An arginine on one of the target's helices is the most distinctive residue of this site, a positive charge beside a patch of leucines and a phenylalanine. The target is a DUF1795 domain-containing protein from Pseudomonas, and the binder is a nanobody. All structures and binding effects here are inferred by computation, not observed in experiments.

Target sequence: MARYLTQDLNVDLGDEMPEDTTLNMLQFRERQTTLVIARSALPEHQTLDEAYAFQLDLLHKRLAALTCTDPVTVFIGKDKPVEGREAVLQFTHANKPMYQLQLACQLPGQQRLLVLNYSKHSALSEADIGHWRAIKDSLHFA

Starting binder: QVQLVESGGGLVQVGGSLRLSCVVSGSINVLSLLGWYRQAPGKRREMVADIINGIIINYAGSVKGRFTISRDNAKKTSYLQMNNVKPEDTGVYYCRLESPNDYWGQGTQVTVSS

Predicted structure:
């Protein structure tokens, strides 16, 4: 039984499990931060490390003044630690500074990526970092 | 295999609007570049707009404020909304996906008439 829950909806989607292709954009107006959750397939024979390295190389080619940390391994989720890769990015986009925490992981037992981006147009405060950690620690994987 | 098919090109008057579509077949890795390029006769193919990692949007300076790139994940479609078009916007518009293989569509002609 596939159910879909949002802030405004609780929908019974019936017996067929849909492929979730949604992108969530959640804005925290008081914090001035944005959380984006993106989903996709992970192509056969492509590892998480390869996908993550490719996109970093792509960003270096397309974004001027990009600085980023080397990706680190992180473990996310409360009950079952899921392995992911995280980097801290700083760049200028559309004449505005962008500060971004980027996490990608492969969903357990699936050829699917989950990508979380937490961003702000000014330096991330300790409170912002705390919020990001709380989000990561709260994840439950279905 | 991934295939890209553009549509929506045609004749448009100066100052008018046109919407291009690119339907992507196959699976799209969100850690990718999805974009629009154009080529005028006798010129090199140039970037018009792209989306990197599904969220980082870039525009060429010549189209900024006039063109908008977007995507519809459910339809696996990228859109290029062209507003206030100018004669220099004339050319063949190509959809591109880099993930990590580099895929291009066949192109769709846009002609801006005065």
């Amino acid at each position: 039984m596939a159910r879909y829950l949002t802030q405004d909806l609780n929908v019974d989607l019936g017996d067929e499990m849909p492929e979730d292709t949604t992108l969530n954009m959640l804005q925290f107006r008081e914090r001035q931060t944005t959380l984006v959750i993106a989903r996709s397939a992970l192509p056969e024979h492509q590892t998480l490390d390869e996908a993550y390295a490719f996109q970093l190389d792509l960003l270096h080619k397309r974004l001027a003044a990009l600085t980023c940390t080397d990706p680190v391994t992180v473990f996310i989720g409360k009950d079952k630690p899921v392995e992911g890769r995280e980097a801290v990015l700083q760049f200028t986009h559309a004449n505005k500074p962008m500060y971004q925490l980027q996490l990608a992981c492969q969903l357990p037992g699936q050829q699917r990526l989950l990508v979380l981006n937490y961003s702000k147009h000014s330096a991330l405060s300790e409170a912002d970092i705390g919020h990001w950690r709380a989000i990561k620690d709260s994840l439950h994987f279905a | 295999q991934v295939q890209l098919v553009e549509s929506g090109g045609g004749l448009v008057q100066v100052g008018g609007s046109l919407r291009l579509s690119c339907v992507v077949s196959g699976s799209i890795n969100v850690l990718s570049l999805l974009g629009w390029y154009r080529q005028a006769p006798g010129k090199r193919r140039e970037m018009v707009a792209d989306i990197i990692n599904g969220i980082i949007i870039n525009y060429a300076g010549s189209v900024k404020g006039r063109f908008t790139i977007s995507r519809d994940n459910a339809k696996k479609t990228s859109y290029l909304q062209m507003n206030n078009v100018k004669p220099e916007d004339t050319g063949v518009y190509y959809c591109r996906l880099e993930s990590p293989n580099d895929y291009w569509g066949q192109g769709t002609q846009v002609t801006v008439s005065s």

Numbering runs sequentially along each chain, with no antibody scheme. The arginine is target R62, and it starts in a salt bridge with binder D50. The binder's CDR1 lies between the target's helix and neighbouring strands, CDR2 reaches from target Q55 to H93, and CDR3 rests on target F54.

The first design makes the CDR2 edits N53->Q and I56->N, which are predicted to bind more loosely than the start. Binder N53 hydrogen-bonds to target Q55, and binder I56 lies against target L63 and H93. The variant has no reliable modelled placement, so its contacts are unknown. Lengthening a hydrogen-bonding side chain or making a hydrophobic one polar could each be costly. Neither edit is kept.

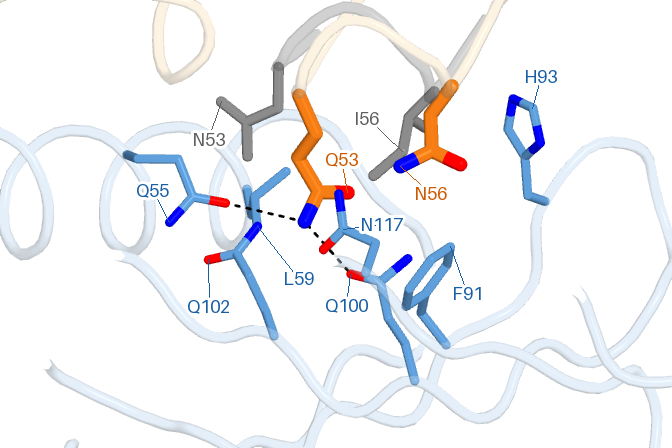
N53->Q and I56->N near target Q55, L59, F91 and H93, with old side chains gray, new ones orange and target residues blue. Dashes in these pictures mark polar contacts in a single prediction; the text follows the consensus of the predictions, so the two can differ.

With S32->G in CDR1 and I56->L in CDR2, predicted binding moves upward from the start. Binder position 32 only grazes the target's helix, as serine or glycine. Binder L56 keeps target L63 and H93 and adds F91, although binder I52 and N53 lose some packing. Leucine branches farther from the backbone than isoleucine, which may help it reach the aromatic ring, but the edits are not tested separately. Both carry forward into the best design so far.

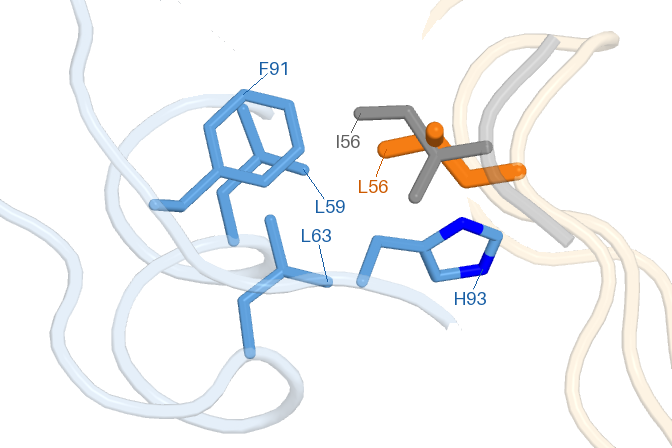
I56->L among target L59, L63, F91 and H93.

The binder bearing N29->S and I52->L is predicted to outperform the best design so far by a wide margin. In CDR1, the smaller S29 gives up a hydrogen bond to target Q46 and packing against P43. In CDR2, L52 keeps target L58 and R62 and extends to L59 and L63. Fuller hydrophobic coverage of the helix is a plausible cause, though serine may also give its loop more room. Both edits are kept.

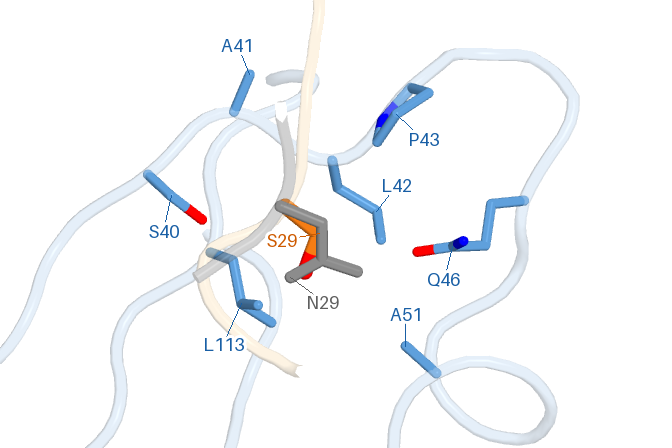
N29->S near target S40, A41, P43, Q46 and L113.

The CDR1 edits S27->D and I28->Y boost predicted affinity over the best design so far. Binder D27 settles against target A41, which serine only brushed, while Y28 stays as loosely engaged with target S40, A41 and P43 as isoleucine was. CDR3 loses its contacts with target Q46. These shifts do not readily explain the gain. Both edits join the best design so far.

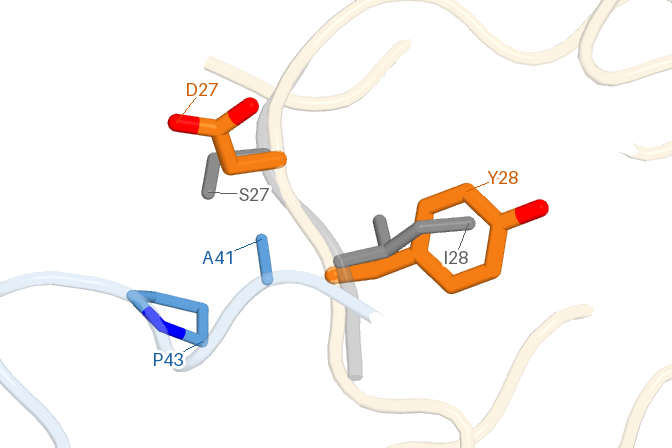
S27->D and I28->Y beside target A41 and P43.

The model says S99->T and N101->R, both in CDR3, leave the interface about as strong as in the best design so far. Binder T99 skims target Q46 and F54 just as serine does. Binder N101 has no steady partner, and arginine there only brushes target H45. Both positions seem too peripheral for these edits to matter, and neither is kept.

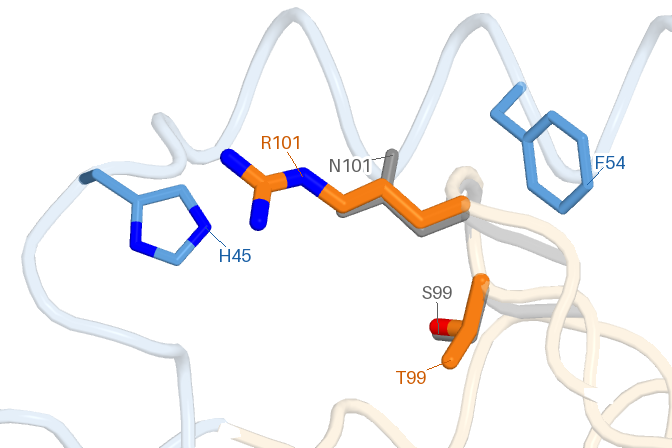
S99->T and N101->R near target H45 and F54.

For Y28->V and L31->Y in CDR1, the predicted outlook is strongly negative against the best design so far. Binder position 28 remains marginal. Binder L31, however, sits between the target's helix and sheet, against A51, Q55, L113 and V115, and tyrosine lies against target A38 and S40 instead. Next door, binder V30 loses its backbone hydrogen bond to target S40. The ring is probably too large for the leucine's pocket, though the valine may share the blame. Both edits are dropped.

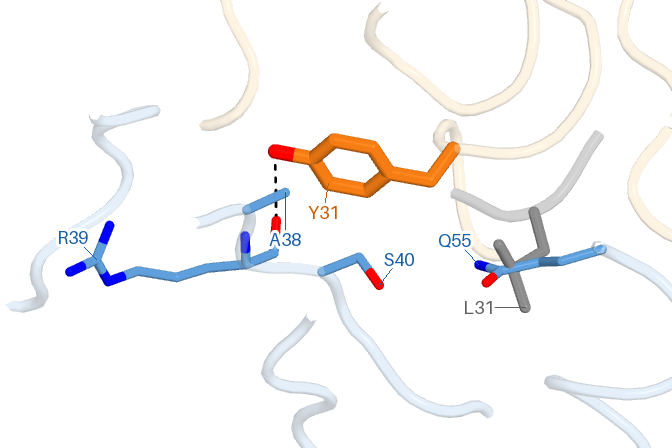
L31->Y near target A38, R39, S40 and Q55, with the old binder laid onto the new pose.

Compared with the best design so far, L33->A in CDR1 and N101->R in CDR3 produce about equivalent predicted binding. Alanine loosens the contact that binder L33 makes with target L58, and R101 finds no steady partner. Binder L31 and L52 pick up target Y52 and L63 respectively, perhaps compensating, while binder R96 comes near the like charge of target R62. The bulk of L33 appears dispensable, but neither edit is adopted.

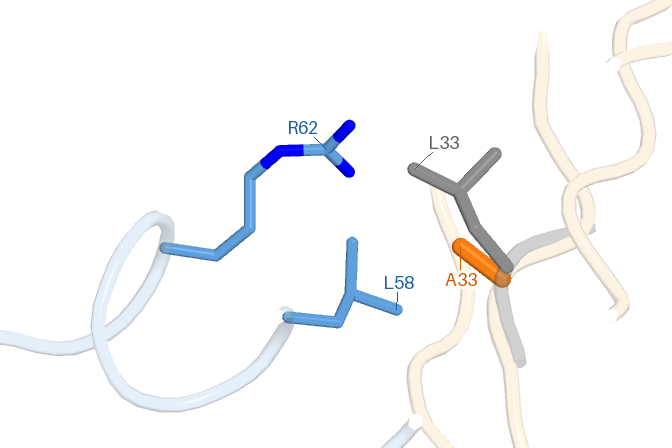
L33->A beside target L58 and R62.

With L33->M in CDR1 and D50->N in CDR2, predicted binding falls far below the best design so far. The model cannot place this variant with confidence. Asparagine resembles aspartate in shape but lacks the charge for binder D50's salt bridge to target R62. Since binder position 33 tolerates alanine, the lost charge is the likelier cause, although methionine could crowd target L58. Both edits are discarded.

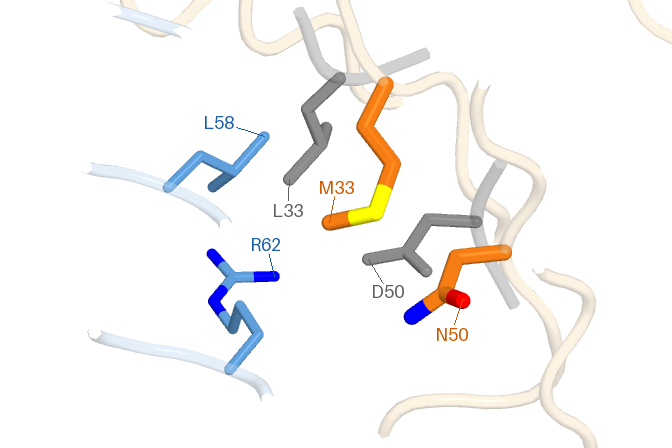
L33->M and D50->N with target L58 and R62.

The binder bearing L52->I and N53->M in CDR2 is expected to fall well short of the best design so far. Isoleucine still meets target L58 and L59 but trades R62 for L63. Methionine leans on target L59 and cannot replace binder N53's hydrogen bond to target Q55, and binder I55 slips off target N117. The result fits a preference for both leucine and asparagine here, without separating the two. Neither edit is kept.

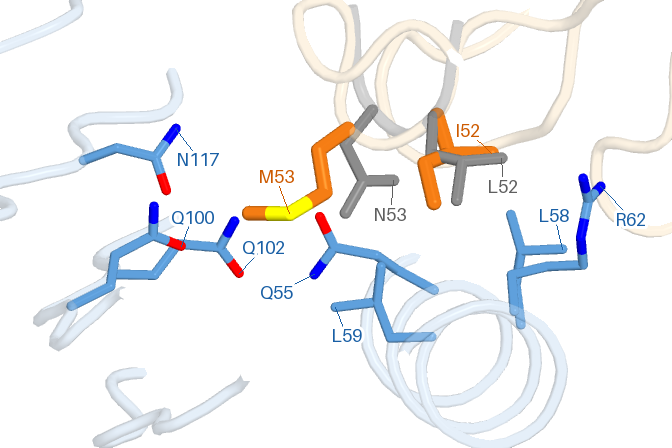
L52->I and N53->M near target Q55, L58, L59 and R62.

The edits V30->L in CDR1 and E98->S in CDR3 severely compromise predicted affinity relative to the best design so far. No dependable placement emerges. Binder V30 lies against target S40 and bonds to it through the backbone, an arrangement a longer side chain might disturb. Binder E98 rests on target F54, which serine may be too short to cover. Either could explain the loss, and both edits are dropped.

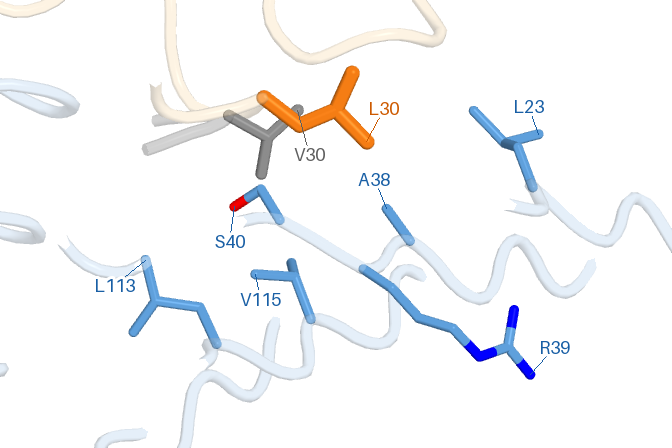
V30->L near target A38, S40, L113 and V115.

According to the model, I57->R and N58->W in CDR2 greatly weaken the interface of the best design so far. Binder R57 retains the backbone hydrogen bond to target H93. Tryptophan gives up binder N58's hydrogen bond to H93, bonding instead to the backbone of target R62 and lying against R62, L63 and H93. Meanwhile binder L52 loses target R62, and binder framework residue N73 loses its hydrogen bond to target T21. The bulky ring may gain its contacts by displacing better ones. Neither edit is kept.

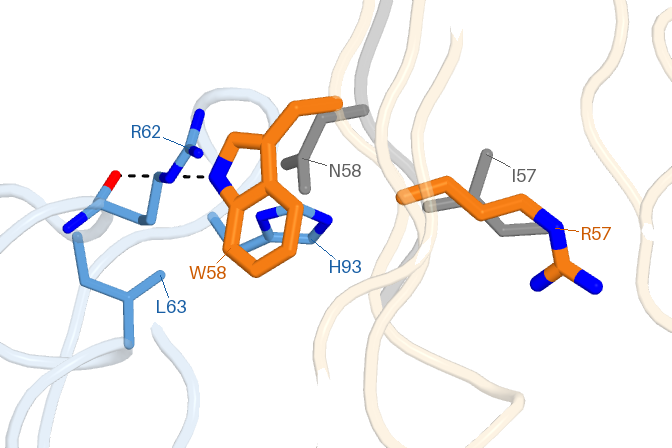
I57->R and N58->W near target R62, L63 and H93.

For D27->S in CDR1 and N101->R in CDR3, the predicted outlook is neutral against the best design so far. Serine relaxes binder D27's contact with target A41, and R101 again has no steady partner. Since this reversal costs little, the earlier gain from S27->D and I28->Y may owe more to the tyrosine. The best design so far stays as it is.

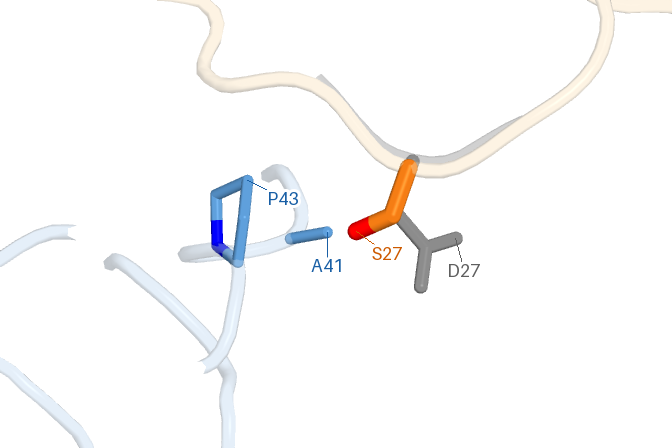
D27->S beside target A41 and P43.

Compared with the best design so far, D27->Y in CDR1 and N58->T in CDR2 produce much looser predicted binding. Binder Y27 leaves target A41 and only grazes P43, while T58 still hydrogen-bonds to target H93. Binder L31 loses target A51 and binder I55 loses target N117, despite new contacts around target R62. The binder seems to shift in its site, but the contacts do not show which edit is responsible. Both are dropped.

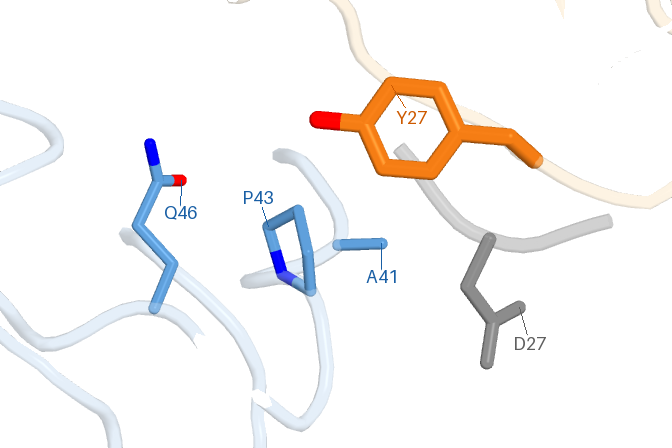
D27->Y near target A41, P43 and Q46.

With G32->E in CDR1 and L52->K in CDR2, predicted binding drops sharply from the best design so far. The model finds no trustworthy placement. Glutamate adds bulk and charge where binder G32 skims target F54 and L58. Lysine brings a positive charge to where binder L52 meets target L58, L59 and the positive R62. Both charges look ill suited to this mostly hydrophobic face, and neither edit is kept.

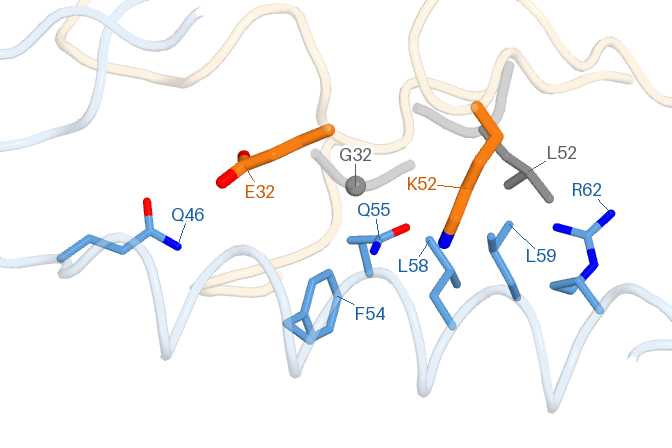
L52->K and G32->E near target F54, L58, L59 and R62, with the variant laid onto the earlier design's pose.

The binder bearing V30->I in CDR1 and L56->S in CDR2 is predicted to do far worse than the best design so far. Binder I30 keeps the backbone bond to target S40 and adds A38, R39 and V115, while binder L31 loses V115. Binder S56 abandons target F91 and H93 to hydrogen-bond with R62, and binder I57 loses its backbone bond to H93. New polar contacts apparently cannot repay the lost packing, though isoleucine may also crowd its neighbour. Both edits are dropped.

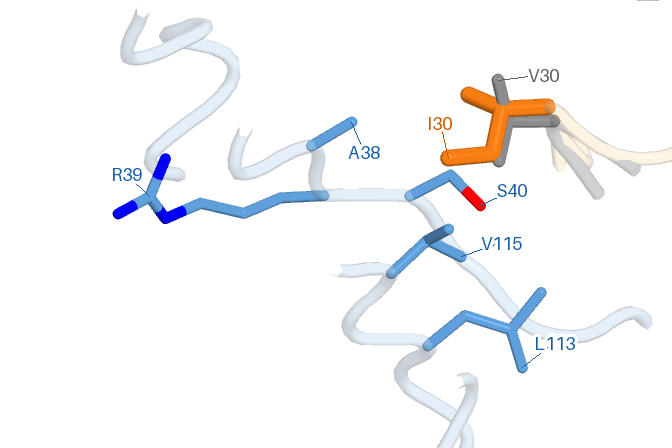
V30->I near target A38, R39, S40, L113 and V115.

The best design overall carries S27->D, I28->Y, N29->S, S32->G, I52->L and I56->L. Its interface is modelled with confidence, and it is predicted to bind far better than the start.

Final binder: QVQLVESGGGLVQVGGSLRLSCVVSGDYSVLGLLGWYRQAPGKRREMVADILNGILINYAGSVKGRFTISRDNAKKTSYLQMNNVKPEDTGVYYCRLESPNDYWGQGTQVTVSS

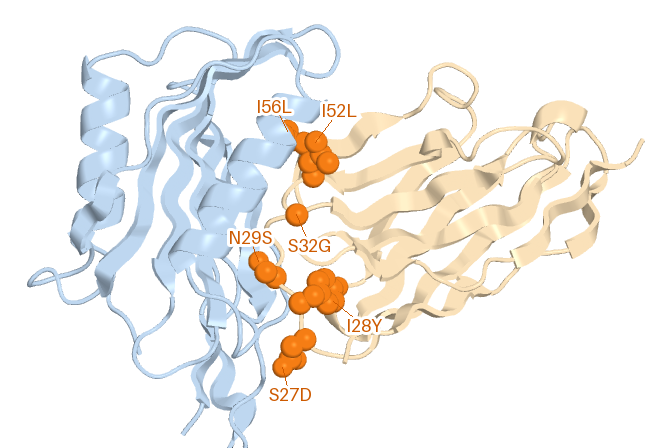
The final complex, with the target pale blue, the binder pale orange and side chains that differ from the start as orange spheres.

The predictions favor leucines at three binder positions: 31 in the pocket by target A51, L113 and V115, 52 against target L58, L59 and R62, and 56 against target F91 and H93. Around them they favor keeping binder D50's negative charge for target R62, and short amides at binder 53 and 58 for target Q55 and H93. Backbone bonds from binder V30 to target S40 and binder I57 to target H93 complete the site, along with binder E98 and P100 on target F54 and binder N73 at target T21.

Small residues at binder 29 and 32 and tyrosine at 28 accompany predicted gains, while binder 33, 99 and 101 tolerate the modest or outward-facing changes of alanine, threonine and arginine respectively. Because the edits come in pairs, each preference is an inference. The predictions argue against extra bulk at binder 27, 30, 31 and 58, charge at 32 and 52, polar residues at 56, and neutralizing D50.